# Nanobody substitutions against a phosphomevalonate dehydratase small subunit-like protein

The target was a phosphomevalonate dehydratase small subunit-like domain-containing protein from Actinomycetota, or possibly one domain of it.

Target sequence: MTIDVRPLTPGTATGAPLRLDESLSFWGGFDATTGAIIDVHHPQRGETLTGRVLLMPAGRGSSSGSALLAEALRLGTAPAAIVLGRVDEIIALGAVVGEELYGVGCPVVSVEGELPSVGGFSAAVVRSDPDAGRGELELREG

Starting nanobody, numbered sequentially rather than by an antibody scheme: QVQLQESGGGLVQPGGSLRLSCAASGTSKIILRMGWYRQAPGKERELVASITFGGYPKYAESVEGRFTISRDNVKNTLYLQMNSLKPEDTAMYYCRDIIYNSWGQGTQVTVSS

Modelled complex:
Amino acid sequence: MTIDVRPLTPGTATGAPLRLDESLSFWGGFDATTGAIIDVHHPQRGETLTGRVLLMPAGRGSSSGSALLAEALRLGTAPAAIVLGRVDEIIALGAVVGEELYGVGCPVVSVEGELPSVGGFSAAVVRSDPDAGRGELELREG
Amino acid sequence: QVQLQESGGGLVQPGGSLRLSCAASGTSKIILRMGWYRQAPGKERELVASITFGGYPKYAESVEGRFTISRDNVKNTLYLQMNSLKPEDTAMYYCRDIIYNSWGQGTQVTVSS
Repeated sequence: MTIDVRPLTPGTATGAPLRLDESLSFWGGFDATTGAIIDVHHPQRGETLTGRVLLMPAGRGSSSGSALLAEALRLGTAPAAIVLGRVDEIIALGAVVGEELYGVGCPVVSVEGELPSVGGFSAAVVRSDPDAGRGELELREG
Repeated sequence: QVQLQESGGGLVQPGGSLRLSCAASGTSKIILRMGWYRQAPGKERELVASITFGGYPKYAESVEGRFTISRDNVKNTLYLQMNSLKPEDTAMYYCRDIIYNSWGQGTQVTVSS
């Protein structure tokens, strides 16, 4: 299944999809050293984001979240890519900073509608070229 | 809803220089990525240069070394310094907020002897 998406940061990445039921703050809700959700109130607490294609409705609006995403990129614990339910400039800025300071890319995209269900799919591929205005999320069956 | 207004185009001889400006207004959000695009008669619109909020530029191969993109995040203004202009640089030049796909109306650059 392939969906057109809005490209926010460039790159191509593949990983097992992880769809969050609730938005996550990278500030306070995520441990950059382990790659895990640590927010005790999050329904998916303990899930690991590292190397996943993360799908979530949006980030939770803390300006510090961009720094924590950039740090996770530096440490190698960040998602492989991020698919947002709506544009989130703070999350996208974290990916920009991570690539520009540390050379580690994280393509960030947003859907124009509802986030897709990921049940029945074993892999996701994100392709994002903001300058060309092209973005694609491919979900692959296992 | 960003509004983009280009200026600085004109008629110039080959080898000359021009500086384009693009004023962005109507938004309080950061503009993550901006770019200059151009369209010559009978051709498709093409990327000339883009730049991130952090100031990291990309250039089309045809303009690298001759053009410099920059931005002022305080004034929300994008610039394109065009040096060593050639007749093939003749085009309408457009400013773009790349993430939201918002375009200015364009400014004409004509390089002719």

All structures and binding outcomes here were predicted from modelled interfaces, and none was measured.

## 1. Mutant I30P/I99T

With I30P and I99T, the binder likely ranked far below the starting design. Its CDR1 Ile30 had rested against target Glu89 and Leu93, while CDR3 Ile99 had touched target Leu8 and made a backbone hydrogen bond to target Arg6. The mutant could not be placed reliably, and neither substitution could be blamed alone.

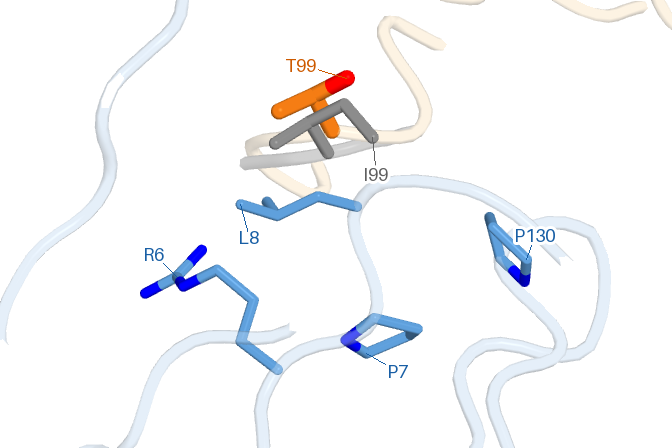
I99T near target Arg6, Pro7, Leu8 and Pro130, with the old side chain gray, the new one orange and target residues blue. Dashes in these pictures mark polar contacts in a single prediction; a bond that most other predictions lack is treated as absent in the text.

## 2. Mutant G54L

G54L was flagged as probably tighter than the starting design. In CDR2, Gly54 had only grazed target Glu100, whereas leucine lay against Val96, Val97 and Glu100 on the target helix. Covering the two valines with a nonpolar side chain plausibly explained the gain. G54L was carried forward.

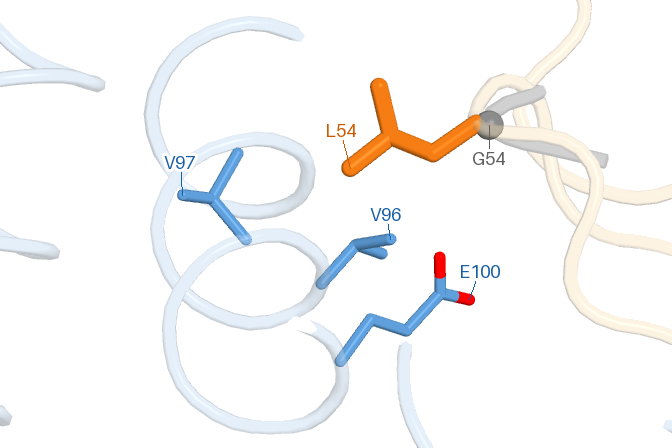
G54L beside target Val96, Val97 and Glu100.

## 3. Mutant K58N/R96W

The K58N/R96W mutant was thought to bind far less well than the best design so far. CDR2 Lys58 had formed a salt bridge with target Asp131, and CDR3 Arg96 had hydrogen-bonded to that residue's backbone. No dependable complex emerged, perhaps because both substitutions removed positive charge around the aspartate.

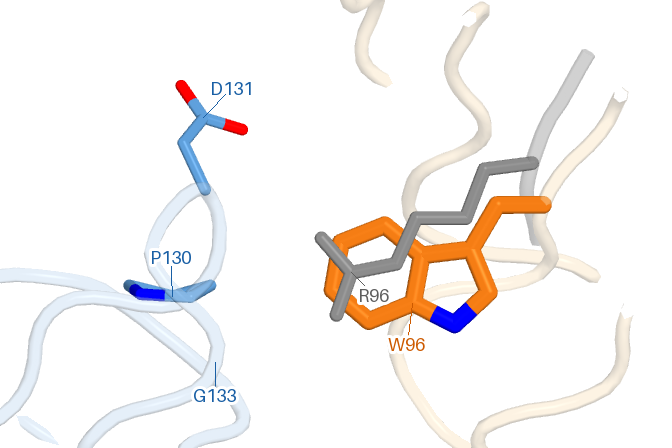
R96W near target Pro130, Asp131 and Gly133.

## 4. Mutant L54P/Y56D

For L54P with Y56D, binding was expected to be weaker than that of the best design so far. Proline kept leucine's contacts with target Val96 and Glu100 but exchanged Val97 for Leu93. Also in CDR2, Tyr56 had leaned on target Glu100, and aspartate put a like charge beside it. Repulsion was a plausible cause, although proline may have contributed.

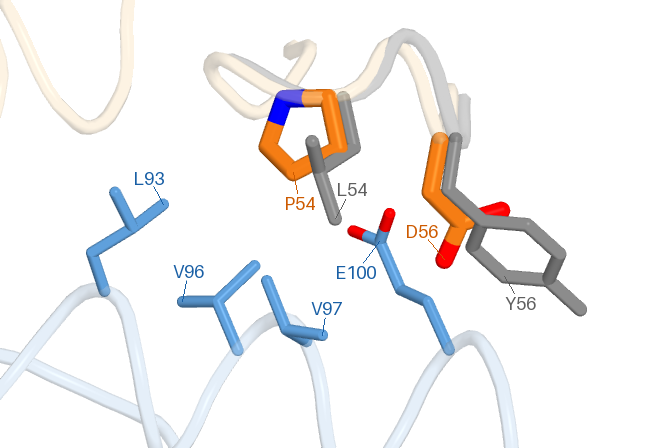
L54P and Y56D with target Leu93, Val96, Val97 and Glu100.

## 5. Mutant T52G

With T52G, the binder likely fell far below the best design so far. CDR2 Thr52 had sat against target Val96, while glycine merely brushed target Glu100. Binder Leu54 left Val96, gaining contact with target Leu101 and a backbone hydrogen bond to Glu100. Binder Phe53 settled against target Leu93, and binder Ile30 lost target Glu89. The rearrangement suggested that threonine helped position the loop.

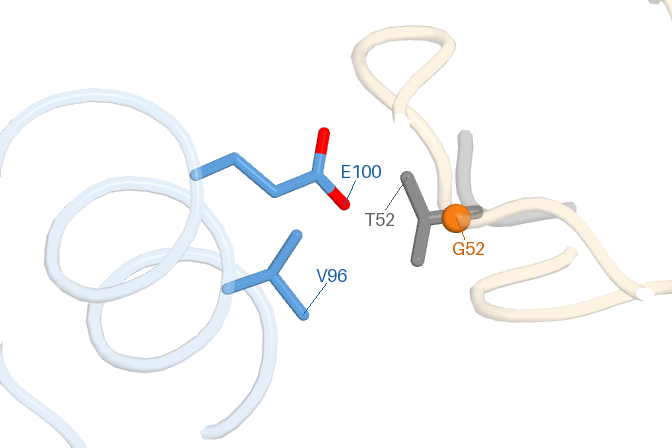
T52G beside target Val96 and Glu100.

## 6. Mutant K29R

K29R came out as probably indistinguishable from the best design so far. At this CDR1 position, lysine and arginine both made only glancing contact with target Glu89. The substitution preserved the positive charge and apparently changed little, so Lys29 stayed.

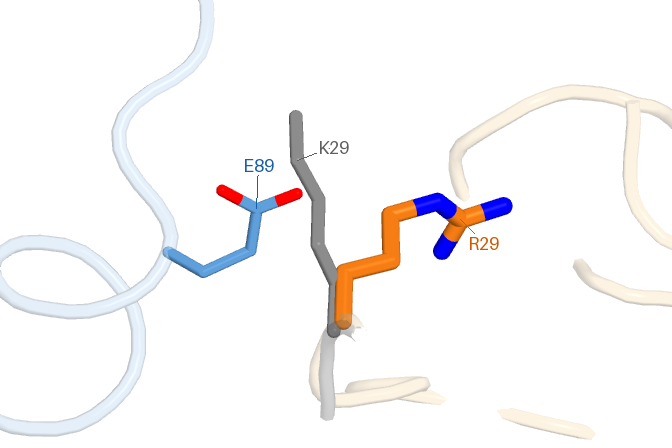
K29R beside target Glu89.

## 7. Mutant Y100R

Y100R was predicted to leave the nanobody much less able to bind than the best design so far. CDR3 Tyr100 had lain against target Val87 and hydrogen-bonded to target Glu89. Although arginine's charge complemented that glutamate, the mutant had no reliable binding geometry. Tyrosine's ring and hydroxyl may have mattered more than charge here.

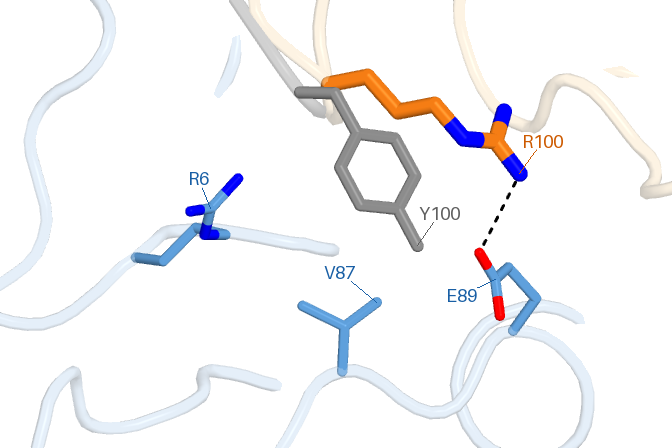
Y100R near target Arg6, Val87 and Glu89.

## 8. Mutant L32K/T52V

For L32K with T52V, expected binding was far weaker than that of the best design so far. CDR1 Leu32 had nestled among target Glu89, Ala92 and Leu93, and binder Thr52 had touched target Val96. The mutant's placement was uncertain. Lysine may have brought charge onto a largely nonpolar patch, and valine lacked threonine's hydroxyl, but these effects were not separated.

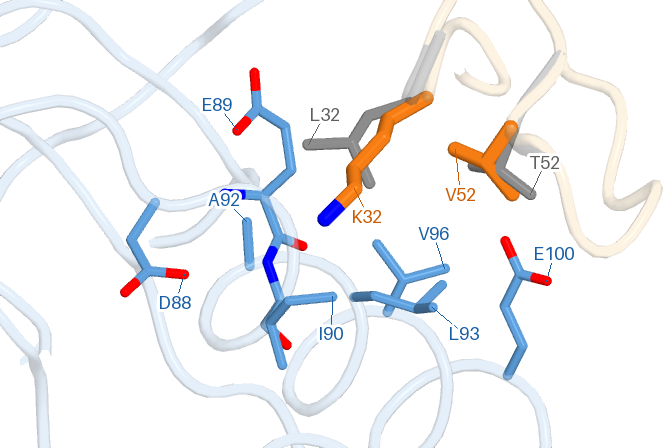
L32K and T52V laid onto the earlier design's pose, near target Glu89, Ala92, Leu93, Val96 and Glu100.

## 9. Mutant R33P/R96W

With R33P and R96W, the binder likely ranked far beneath the best design so far. CDR1 Arg33 had formed a salt bridge with target Asp131, whose backbone had accepted a hydrogen bond from binder Arg96. No convincing complex was obtained. Losing both arginines may have undone this polar cluster, though proline's rigidity or tryptophan's bulk could also have interfered.

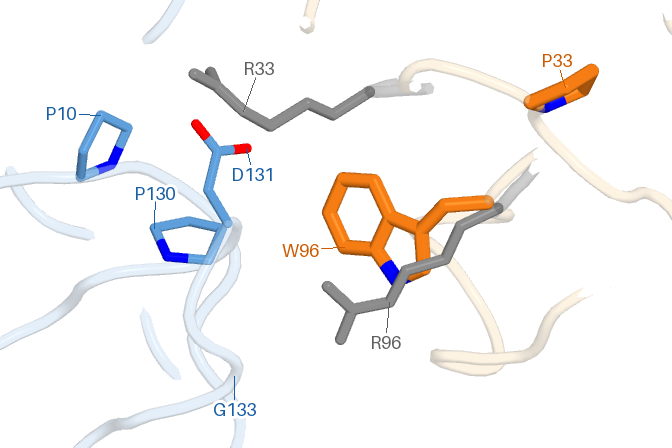
R33P and R96W laid onto the earlier design's pose, near target Pro10, Pro130, Asp131 and Gly133.

## 10. Mutant Y56A

Y56A was flagged as probably tighter than the best design so far. Alanine touched target Glu100 as tyrosine had, so the ring appeared dispensable at this CDR2 position. The contacts did not explain the improvement itself. Y56A was carried forward alongside G54L.

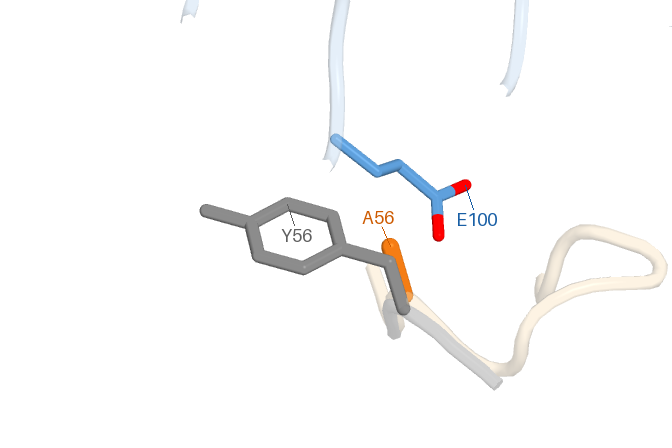
Y56A beside target Glu100.

## 11. Mutant L54Y

The L54Y mutant was thought to bind much less well than the best design so far. Binder Leu54 had by then spanned target Leu93, Val96, Val97 and Glu100, and tyrosine lost Val96. Binder Ile30, Leu32 and Thr52 also lost their packing against target Glu89, Ala92 and Glu100, respectively. The larger ring may have pushed the loops out of place along the helix.

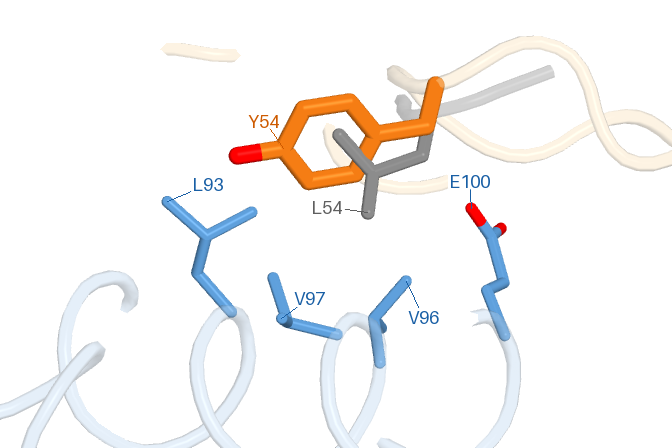
L54Y with target Leu93, Val96, Val97 and Glu100.

## 12. Mutant K29T

For K29T, binding was expected to be weaker than that of the best design so far. Both residues only skimmed target Glu89, but binder Leu54 lost target Leu93 and binder Tyr100 lost target Val87. Since arginine had been tolerated, a long, positive side chain may have helped near the glutamate even without close contact.

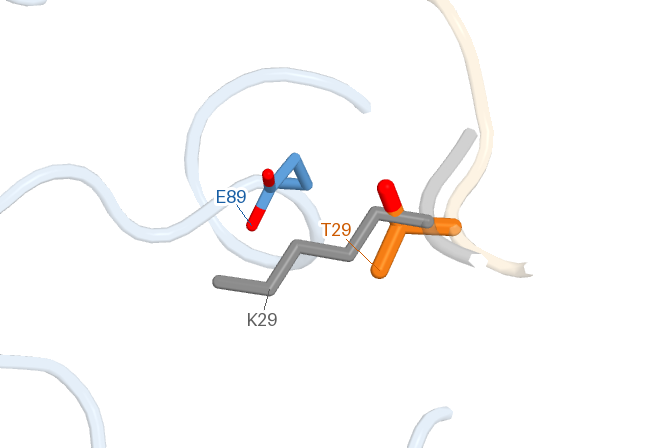
K29T beside target Glu89.

## 13. Mutant I98W/I99V

With I98W and I99V, the binder likely ranked far below the best design so far. In CDR3, Ile98 had rested on target Pro130 and Asp131, while Ile99 had met target Leu8 and bonded through its backbone to target Arg6. The mutant found no trustworthy position. Crowding by tryptophan was one possibility, and reduced packing by valine another.

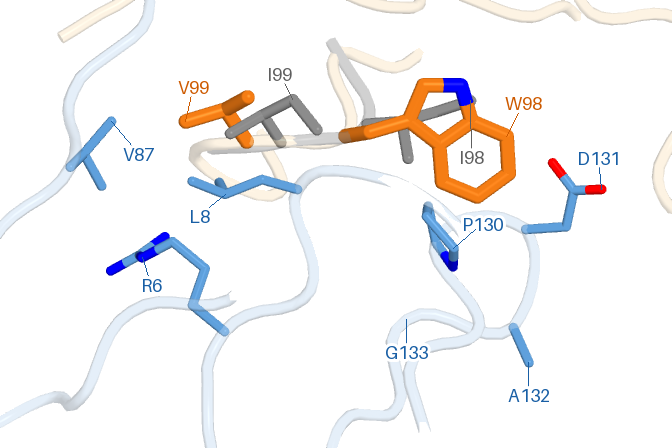
I98W and I99V near target Arg6, Leu8, Pro130 and Asp131.

## 14. Mutant F53I/I98V

F53I with I98V emerged as probably tighter than the best design so far. CDR2 Ile53, like phenylalanine, scarcely reached target Leu93. Binder Val98 kept target Pro130 but gave up Asp131, binder Arg96 gained a hydrogen bond to the Pro130 backbone, and binder Leu54 lost Leu93. The smaller valine may have made room for Arg96, but neither substitution was tested alone. Both were carried forward.

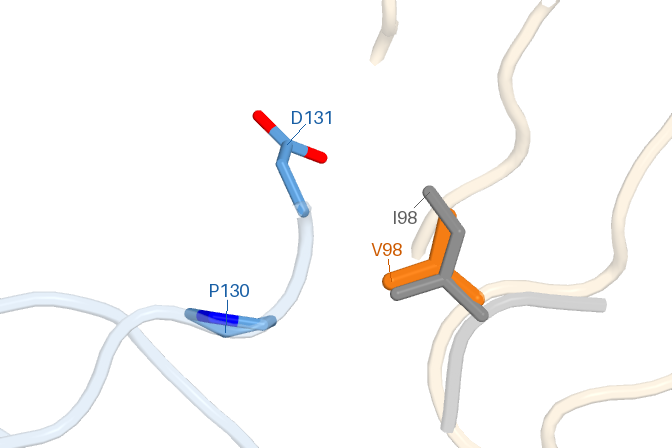
I98V beside target Pro130 and Asp131.

## 15. Mutant R33L/T52R

R33L and T52R were predicted to leave the nanobody far less able to bind than the best design so far. Binder Arg33 had paired with target Asp131, while binder Thr52 had contacted target Val96 and Glu100, hydrogen-bonding to the latter. No reliable complex resulted. The lost salt bridge, a bulky arginine against the helix, or both could have been responsible.

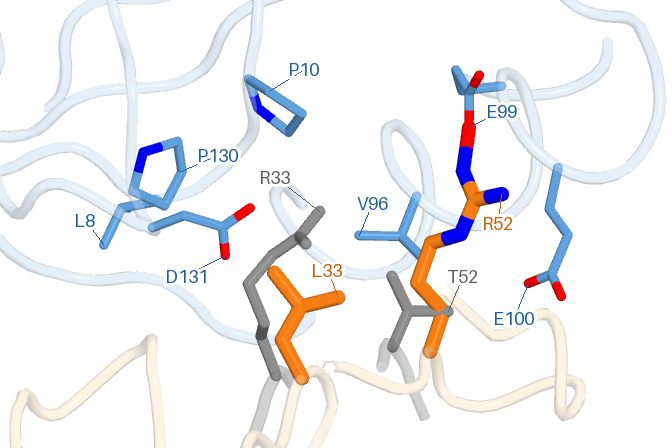
R33L and T52R with target residues including Val96, Glu100 and Asp131.

## 16. Mutant A56Y/Y100E

For A56Y with Y100E, expected binding was far weaker than that of the best design so far. The restored binder Tyr56 kept alanine's contact with target Glu100 and added a hydrogen bond to its backbone. Replacing binder Tyr100 removed the packing against target Val87 and the hydrogen bond to target Glu89, leaving a negative charge beside that glutamate. Repulsion plausibly contributed, as might reversing the earlier Y56A gain.

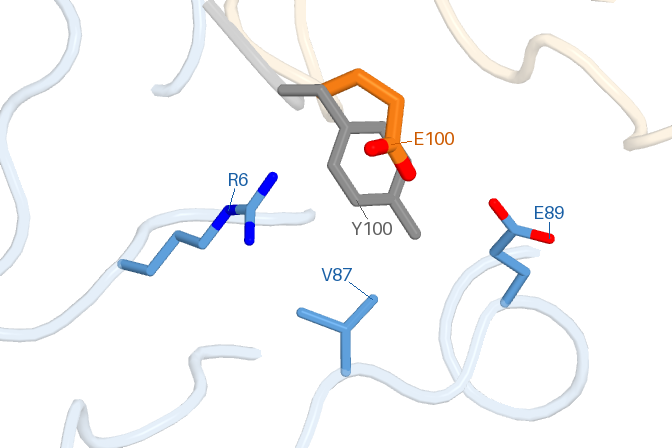
Y100E near target Arg6, Val87 and Glu89.

## 17. Mutant I99F

With I99F, the binder likely ranked below the best design so far. Phenylalanine retained isoleucine's backbone hydrogen bond to target Arg6 and contact with target Leu8, and also reached target Val87, Glu89 and Ala92. The contacts did not account for the decline, and the substitution was dropped.

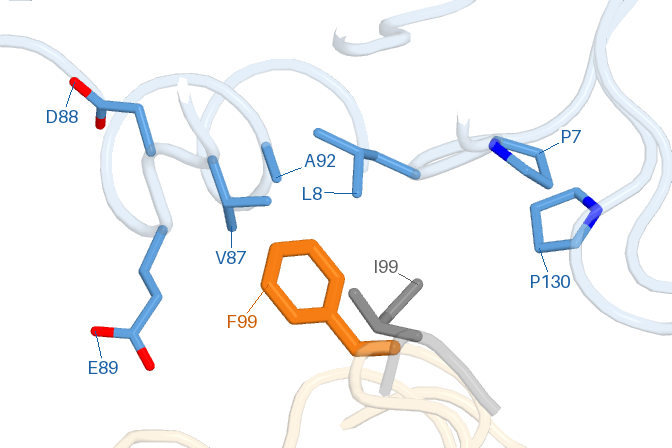
I99F with target residues including Leu8, Val87, Glu89 and Ala92.

## Final design

The best design overall was mutant 14, carrying F53I, G54L, Y56A and I98V. It was predicted to bind far better than the starting nanobody, with a confidently modelled interface.

Final sequence: QVQLQESGGGLVQPGGSLRLSCAASGTSKIILRMGWYRQAPGKERELVASITILGAPKYAESVEGRFTISRDNVKNTLYLQMNSLKPEDTAMYYCRDVIYNSWGQGTQVTVSS

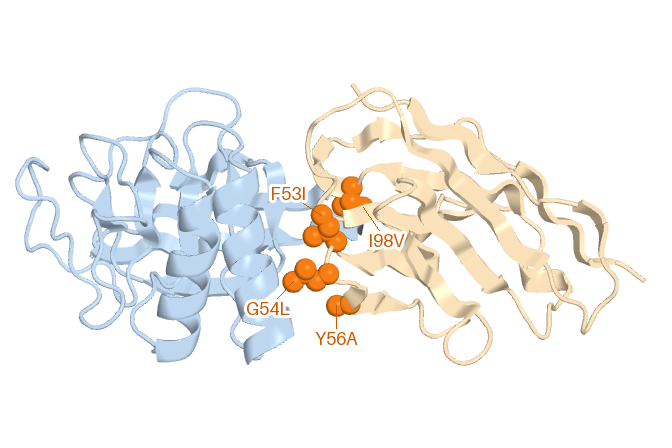
The whole final complex, with the target pale blue, the binder pale orange and side chains that differ from the start as orange spheres.

## What the predictions favored

Around target Asp131, the predictions favored positive charges and hydrogen-bond donors. Binder Arg33 and Lys58 supplied salt bridges, supported by hydrogen bonds from Tyr37, Ser50 and Arg96, with a compact Val98 against target Pro130.

Along the target helix, they favored aliphatic or small side chains: binder Ile30 and Leu32 near target Glu89, binder Leu54 over target Val96 and Val97, and binder Thr52 and Ala56 beside target Glu100. Binder Tyr100 bridged target Val87 and Glu89, binder Ile99 met target Arg6 and Leu8, and binder position 29 suited lysine or arginine.

Single substitutions argued against threonine at binder position 29, glycine at 52, aromatic rings at 54 and 99, and arginine at 100. Paired substitutions gave less certain warnings against introducing prolines, removing basic residues around target Asp131, and placing acidic residues beside target Glu89 or Glu100.